The surface that this binder covered, on a DUF2612 domain-containing protein, was a patch of strands and loops with a short stretch of helix. Leucine, isoleucine, valine and proline gave it a greasy character, and several arginines added positive charge.

The target's sequence was: MAYAFPLTVAQFADILPIRELAFDIPEALELSETGGGEVLRADLGTRLWRGTVALGDMTSAETDEVMAMLDVLRRANGAFMFYDVRRPGPRLDPNGAILGAVSPTLMAINANLRDIRLQALPASYGLRRGDYLAFTYGSNPTRYALHRIAQPATANASGQTGWIEVSPSIRPGAVAGTAVSLIKASCKAIIVPGSVNPGRSKATLTMGVSFDFLQTLR

The binder, a three-helix miniprotein of 66 residues, began as: SYTEEEENFIEQIMSIRGYSLSAYLEAAYYFRELAESGRGKLPEEEVEYYRRLAELSLDKARELMQ

Backbone model:
């Protein structure tokens, strides 16, 4: 096997000519009706990142490359790191120029698993609602967490934030001191079975290639 | 029986693909192929995980055929 999974963003996400992206984390709800027709909601478990990738028109060579990678991902324990390419970095630092070579870490994880503190940020570093952050946790296998910041935060003079609510909630096993990615913050995903649309070709172009992805926690 | 995580994963796939017989059968076939291709190459618990996802998908397909 020539590939180590998950594929890095450089190996897959960043080579795709993405035209349209849906990248979202919906509620994991079960809807049921009572005998009187009322609808009841129940949370069924862990929320997973998911979406649809629609690619732009591609030459035959570009199509060959993309379809070969999709084939690899569909068969042999294929997984890839993926991020919301529309927001590669924090709103106030989209290219990571302010962050530079700084490696922020988790300072603390609140017992409620909804709030975190970050440290080792540049002083006054600003984070806004909708910014992503990611980190690893667990072992054998390593797990990949991806969260959206739900409230604004600013690092103090010591490079530390106050409590920041995130969504979805932090899973058990996250550890203070762990490195946090703010740039191309990614989750581990698979291609949803049956979702690859190989598109249609005319003359020199292939159009309408798309696929769905779903976060895997394994 | 199946774990909560296994059931949630199949449920999330179907919420994307639609709750149809063909979607459940496609998932069943997909995970069965992963289990078979992984035999002897992946840890036994990973092969068993894929096998269980395939069975869960088939169980759901059978519920639709009744």
């Amino acid at each position: 096997m020539a590939y180590a999974f998950p594929l890095t963003v450089a190996q897959f996400a960043d080579i795709l000519p993405i035209r349209e992206l849906a990248f979202d984390i919906p509620e994991a709800l079960e809807l049921s009706e009572t005998g009187g027709g009322e609808v009841l909601r129940a949370d069924l478990g862990t929320r997973l990142w998911r979406g649809t990738v629609a690619l732009g028109d591609m030459t035959s060579a570009e199509t060959d490359e993309v379809m070969a990678m999709l084939d690899v991902l569909r068969r042999a324990n294929g997984a890839f790191m993926f991020y919301d390419v529309r927001r590669p970095g924090p709103r106030l630092d989209p290219n990571g120029a302010i962050l530079g070579a700084v490696s922020p870490t988790l300072m603390a994880i609140n017992a409620n698993l909804r709030d975190i503190r970050l440290q080792a940020l540049p002083a006054s570093y600003g984070l806004r609602r909708g910014d992503y952050l990611a980190f690893t946790y667990g072992s054998n296998p390593t797990r990949y967490a991806l969260h959206r910041i739900a409230q604004p935060a600013t690092a103090n003079a010591s490079g530390q934030t106050g409590w920041i609510e995130v969504s979805p909630s932090i899973r058990p096993g996250a550890v203070a001191g762990t490195a946090v990615s703010l740039i191309k913050a990614s989750c581990k995903a698979i291609i949803v079975p049956g979702s690859v649309n190989p598109g249609r070709s005319k003359a020199t172009l292939t159009m309408g290639v798309s696929f769905d992805f779903l976060q895997t926690l394994r | 029986s199946y774990t909560e995580e296994e059931e949630n994963f199949i449920e999330q796939i179907m919420s994307i693909r639609g709750y149809s017989l063909s979607a459940y059968l496609e998932a069943a076939y997909y995970f069965r192929e992963l289990a078979e291709s992984g035999r002897g190459k992946l840890p036994e618990e990973e092969v068993e995980y894929y096998r269980r996802l395939a069975e869960l998908s088939l169980d759901k397909a059978r519920e639709l055929m009744q």

Every structure and outcome here came from computation, and no affinity was measured. In each round, a script made replacements in the best design so far, which we'll call the baseline.

At the outset, the binder's first helix lay across target residues including L48, R50, V192 and L214. Its second helix met the target's R74, R75 and P193, and its third reached N77 and R218.

## Round 1: S15E, E46W and Y50L

The binder bearing S15E, E46W and Y50L was predicted to stick to the target far worse than the starting baseline. On the first helix, S15 had hydrogen-bonded to target R50. On the third, E46 had formed a salt bridge with target R218, and Y50 a hydrogen bond with target N77. The variant could not be placed reliably. Losing polar partners may have hurt, but we can't separate the three replacements.

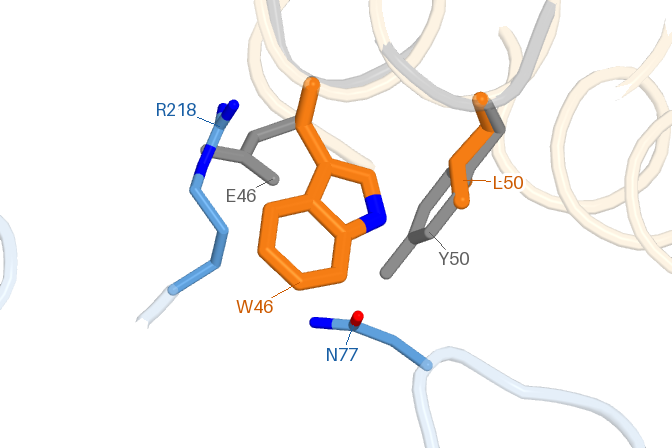
E46W and Y50L are laid onto the earlier pose near target N77 and R218, with old side chains gray, new ones orange and target residues blue. Each close-up shows one of several predicted models, with close polar atoms joined by dashes; the text follows the consensus of the predictions, so the two can differ.

## Round 2: L34D and Y49F

Here's what L34D and Y49F did to this binder: they raised its predicted affinity. On the second helix, L34 had rested against target R75, whereas D34 lay against target N77 and made hydrogen bonds involving the backbone. On the third helix, F49 leaned on target R218 as the tyrosine had. Elsewhere, binder E5 gained a salt bridge to that arginine, and binder Y50 lost its hydrogen bond to target N77. The new polar contacts may have outweighed the loss, and both replacements entered the baseline.

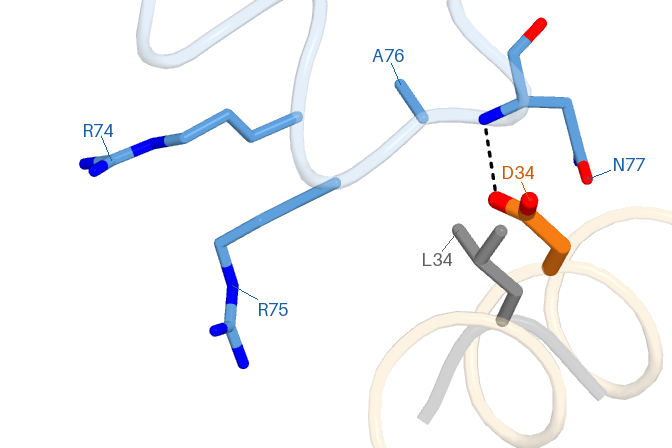
L34D is shown with target R74, R75, A76 and N77.

## Round 3: F9L and Y29T

Predicted binding after F9L and Y29T was far worse than that of the baseline. On the first helix, F9 had nestled among target L48, I190, L214 and T216. Leucine only grazed L214, and binder R17 and D34 lost hydrogen bonds to the target's backbone. Position 29, on the second helix, made no lasting contact in either form. That points toward the missing ring, although an effect of Y29T on the binder's fold remained possible.

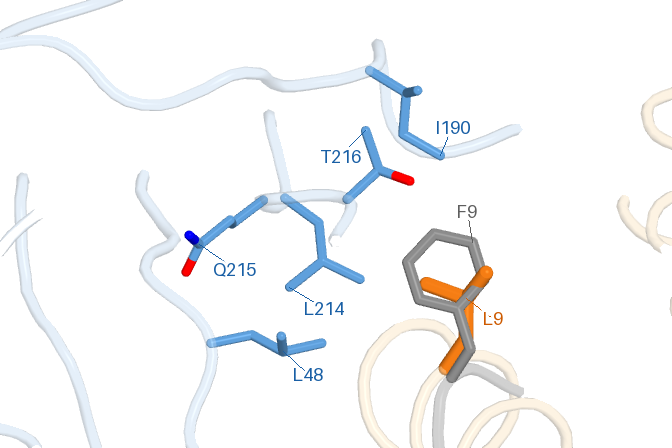
F9L is shown among target L48, I190, L214 and T216.

## Round 4: I13S and D34R

The binder bearing I13S and D34R was expected to hold the target far more weakly than the baseline. I13, on the first helix, had rested on target P193, and D34 had bonded to target N77. No dependable arrangement emerged for the variant. Serine offers a proline little nonpolar surface, and arginine may have been repelled by the target's nearby arginines, so either could have contributed.

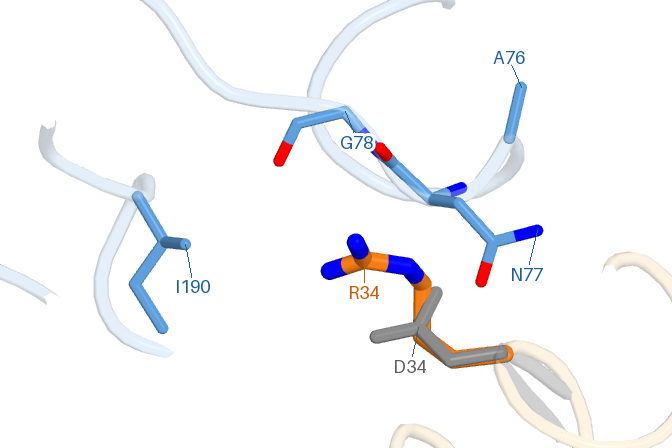
D34R is laid onto the earlier pose beside target A76, N77, G78 and I190.

## Round 5: F9H

On its own, F9H lowered the predicted affinity sharply. The binder no longer had a convincing position on the target. Histidine keeps a flat ring, but it is smaller and more polar than phenylalanine, which probably made it a poor partner for the target's L48, I190 and L214.

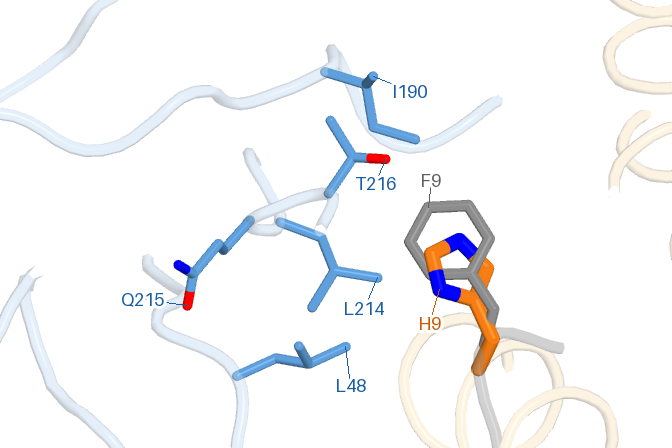
F9H is shown with target L48, I190, L214 and T216.

## Round 6: S37G

Modelled binding after S37G was far better than that of the baseline. This second-helix serine had hydrogen-bonded to target N77, while glycine merely brushed target A76 and N77. The contacts don't explain so large a gain. Perhaps removing the side chain let the helix settle more comfortably against the target. G37 joined D34 and F49 in the baseline.

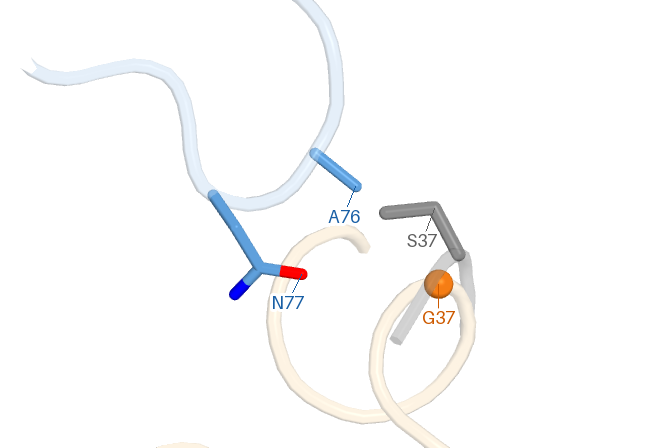
S37G is shown beside target A76 and N77.

## Round 7: F9N

The binder bearing F9N was predicted to stick far worse than the baseline, and where it sat was uncertain. Asparagine is short and polar, so it presumably could not cover the greasy surface around target L48, I190 and L214 as phenylalanine had.

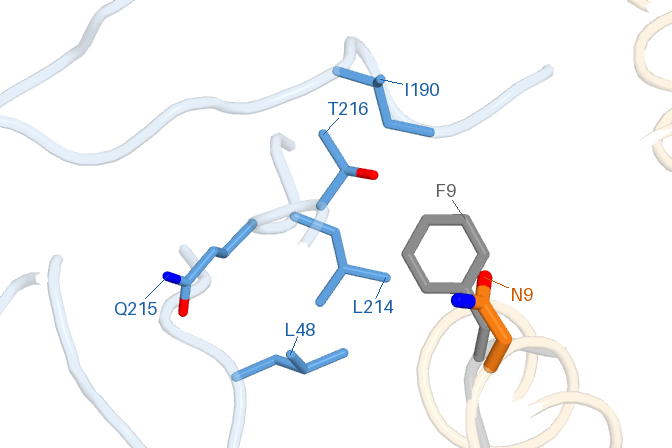
F9N is laid onto the earlier pose among target L48, I190, L214 and T216.

## Round 8: F9Y

Here's what F9Y did: it lowered the computed affinity. Tyrosine kept the ring's contacts with target L48, I190, L214 and T216, and even added a hydrogen bond to the backbone of target Q215. That bond may not have repaid the cost of taking a hydroxyl out of water. Still, the drop was milder than with histidine or asparagine, consistent with a site that preferred a large, nonpolar ring.

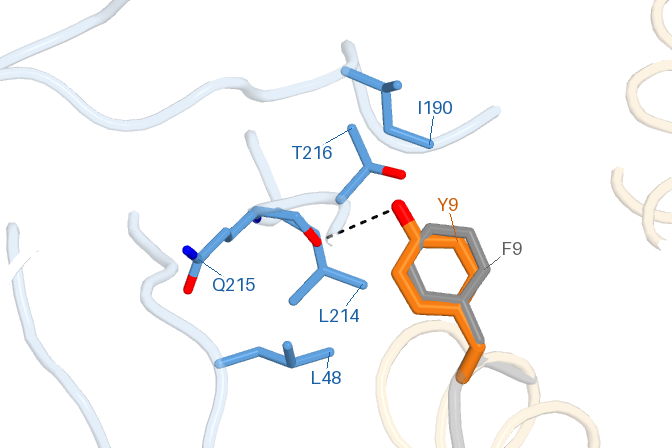
F9Y is shown with target L48, I190, L214, Q215 and T216.

## Round 9: Y30F and D34L

Predicted binding after Y30F and D34L was worse than that of the baseline. On the second helix, Y30 had lain against target P193, and F30 reached R74 and I191 as well. L34 exchanged the aspartate's hydrogen bonds to target N77 for contact with target R75, A76 and G78. Binder A27 and F31 also gained contacts.

However, binder I16 lost touch with target L214, and binder E46 lost both target P141 and its salt bridge to R218. Closer packing along one helix may have come at the expense of the other two.

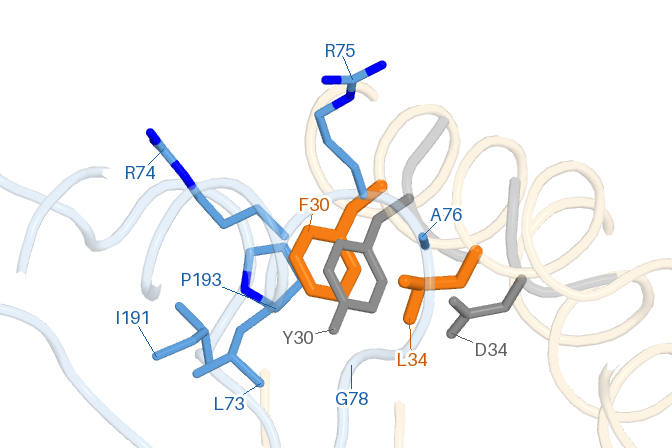
Y30F and D34L are shown with target R74, R75, A76, G78, I191 and P193.

## Round 10: Q12S, I13Y and E26A

The binder bearing Q12S, I13Y and E26A was modelled as holding on far less well than the baseline. On the first helix, Q12 had touched target L48 and L214 and hydrogen-bonded to R50, while I13 had covered target P193. E26, on the second helix, had only skimmed the surface.

Now the whole binder shifted. Y13 met target V85 and P88, S12 and A26 made only glancing contacts elsewhere, and F9 lost target L48 and T216. A bulky tyrosine may not have fitted against the proline, though shortening Q12 could also have mattered.

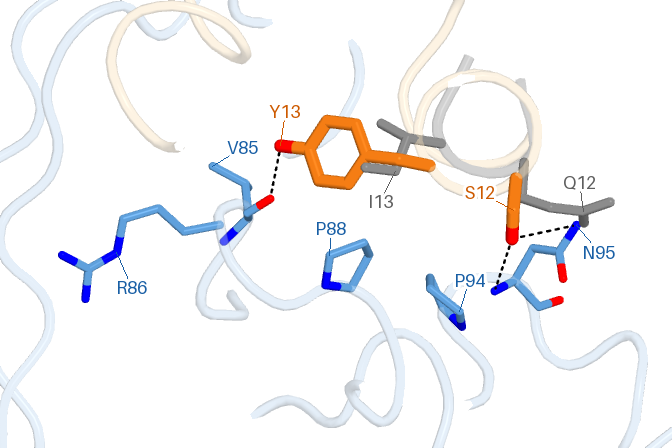
Q12S and I13Y are shown near target V85, P88, P94 and N95, with the old binder laid onto the new pose.

## Round 11: Y30F, D34M and F49W

Together, Y30F, D34M and F49W lowered the predicted affinity. F30 added contact with target R74, M34 lay against target N77 and G78 without the aspartate's hydrogen bonds, and W49 stayed on target R218. As in round 9, binder A27 and F31 gained contacts while I16 lost target L214. The added packing apparently did not cover the losses, though no single replacement could be blamed.

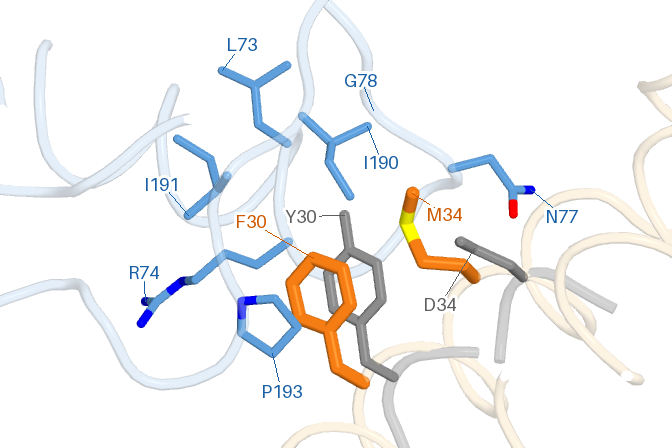
Y30F and D34M are shown with target R74, N77, G78 and P193.

## Round 12: I16N and R17Y

Computed binding after I16N and R17Y was far worse than that of the baseline. Both positions sat on the first helix. I16 had fitted against target R50, V192, D212 and L214, while R17 had run along target V192, G194 and S195 and hydrogen-bonded to the backbone of P193 and G194. The variant gave no trustworthy complex. Asparagine probably sacrificed nonpolar packing, and tyrosine could hardly mimic the way arginine donates hydrogen bonds.

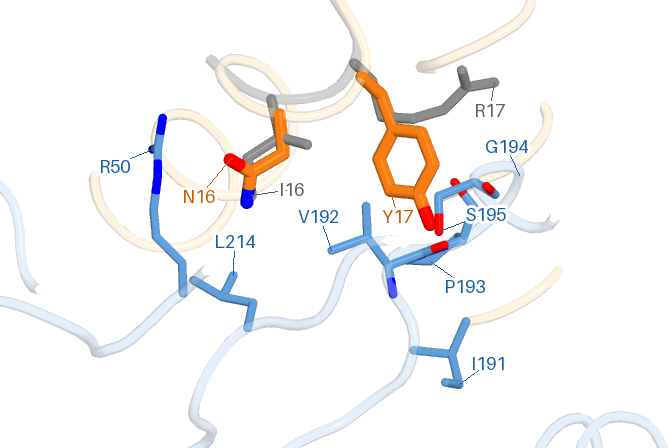
I16N and R17Y are laid onto the earlier pose near target R50, V192, P193, G194 and L214.

## Round 13: E46F and Y50N

The binder bearing E46F and Y50N was predicted to stick far worse than the baseline. E46 had touched target P141 and paired with R218. F46 lay against target N77 and R218 but had no charge to offer. Position 50 made only light contact before and after, and binder D34 and L42 gained packing against target N77. The lost salt bridge was a plausible cause, although asparagine might also have weakened the third helix.

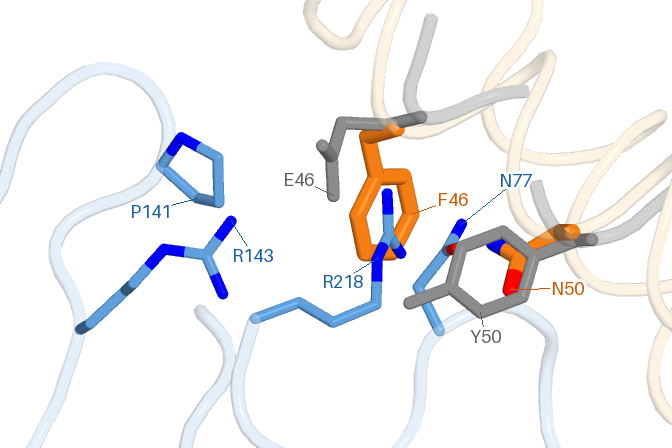
E46F and Y50N are shown with target N77, P141, R143 and R218.

## Round 14: E46K

Here's what E46K did to this binder: it greatly lowered the expected affinity. The prediction settled on no clear binding position. Reversing the charge removed a partner for target R218 and would have put a lysine near target R143 and K188 too, so repulsion was a likely explanation.

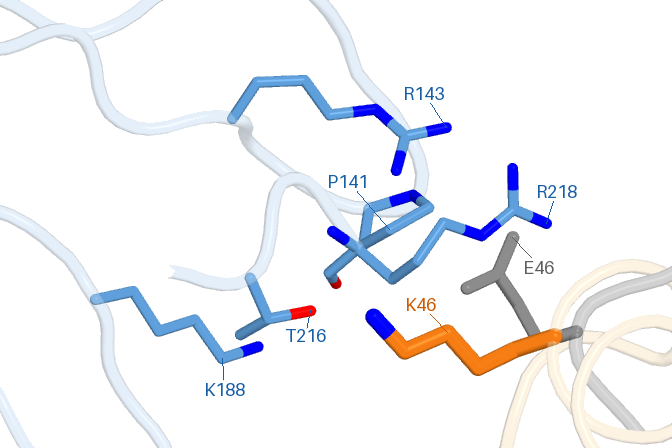
E46K is laid onto the earlier pose near target P141, R143, K188 and R218.

## Round 15: S15D, G37S and E46W

Predicted binding after S15D, G37S and E46W was worse than that of the baseline. Despite its complementary charge, D15 scarcely reached target R50, to which serine had hydrogen-bonded. S37, like glycine, only brushed target A76 and N77, while W46 rested on target P141 and R218 without a salt bridge. Binder I13 and I16 lost contact with target P193 and L214, respectively. Undoing round 6 may have contributed, as may the lost polar bonds.

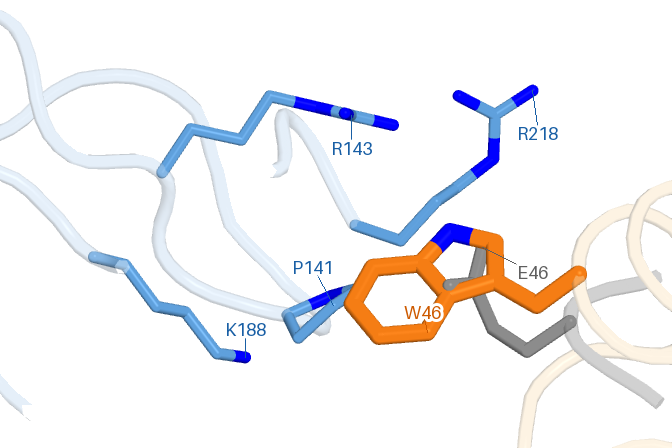
E46W is shown with target P141, R143, K188 and R218.

## Round 16: Q12I and E45Y

The binder bearing Q12I and E45Y was expected to hold the target less well than the baseline. I12 kept contact with target L48 and L214 but could not hydrogen-bond to R50. On the third helix, E45 had hardly met target R218, whereas Y45 lay against target P141 and bonded to the backbone of N140. Binder G38 gained a backbone hydrogen bond to target N77, and target L214 traded binder I16 for I13. Losing the glutamine's hydrogen bond may have outweighed the gains.

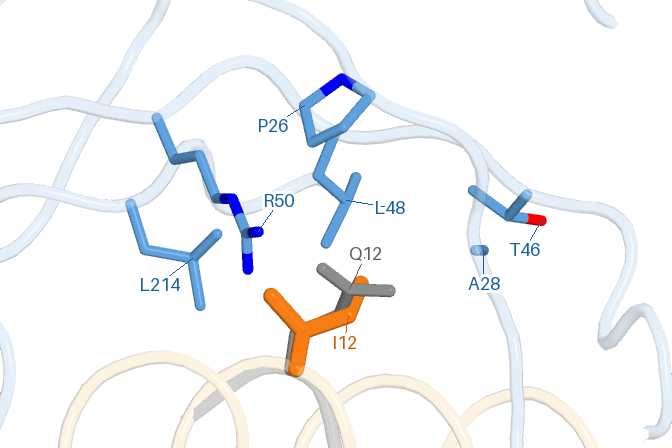
Q12I is shown with target T46, L48, R50 and L214.

## Round 17: Y30F, D34L and F49Y

Together, Y30F, D34L and F49Y raised the predicted affinity, and all three were kept. F30 extended from target P193 to R74 and I191. L34 gave up the hydrogen bonds to target N77 and lay against target R74, R75, A76 and G78, while Y49 remained on target R218. Binder E5 switched its salt bridge from target R218 to R143, Q12 bonded to the backbone of target T46, and A27 met target P193. Binder I16 and E46 lost contact with target D212 and P141, respectively.

This variant differed from that of round 9 only by the hydroxyl on residue 49, so in this setting F49Y turned a predicted loss into a gain. Its direct contact, the same for both rings, doesn't explain why, though it may have subtly changed how the binder sat.

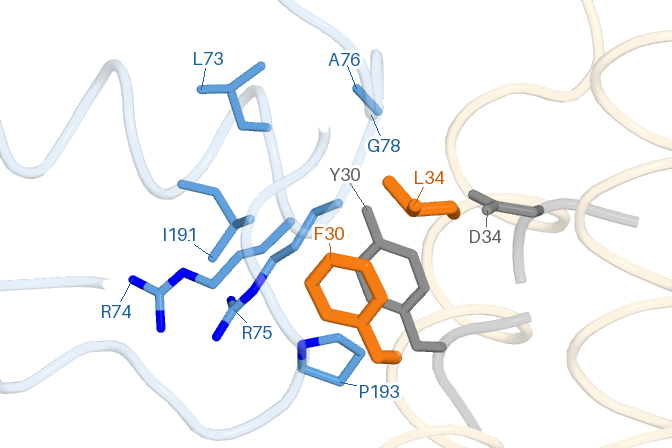
D34L and Y30F are shown with target R74, R75, A76, G78, I191 and P193.

## What the predictions favored

The best design overall came from round 17: SYTEEEENFIEQIMSIRGYSLSAYLEAAYFFRELAEGGRGKLPEEEVEYYRRLAELSLDKARELMQ

Its predicted binding was far better than that of the starting design. Because positions 34 and 49 had returned to their original residues, it differed only by Y30F and S37G.

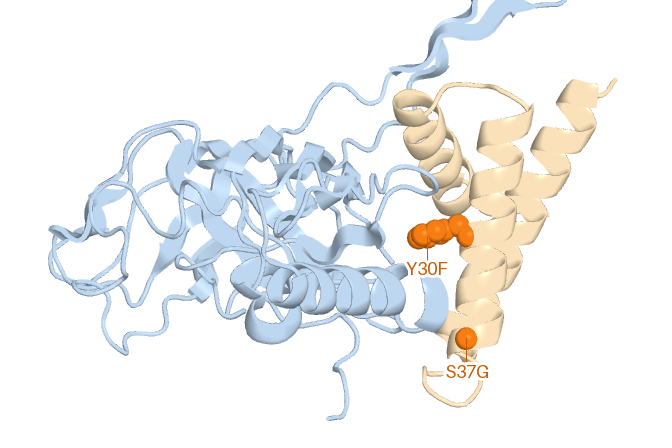
The whole final complex is shown with the target pale blue, the binder pale orange and the changes from the start, Y30F and S37G, marked as orange spheres.

So what did this target want? On the binder's first helix, the predictions favored phenylalanine at position 9, against target L48, I190 and L214, and even tyrosine fell short. Around it they favored nonpolar I13 and I16 over the target's P193 and V192, Q12 and S15 bonding near target T46 and R50, and R17 bonding to the backbone of target P193 and G194. The evidence for those neighbors came from combined replacements, so it was less certain.

On the second helix, they clearly favored glycine over serine at position 37, beside target A76 and N77. F30 and L34 packed broadly but came out ahead only with tyrosine at position 49, against target R218. On that third helix they also favored glutamate at position 46, although its salt bridge was absent from the final complex.

The predictions argued against small or polar residues at binder position 9, against positive charge at 46, and, more tentatively, against trading polar partners of the target's arginines for hydrophobic bulk.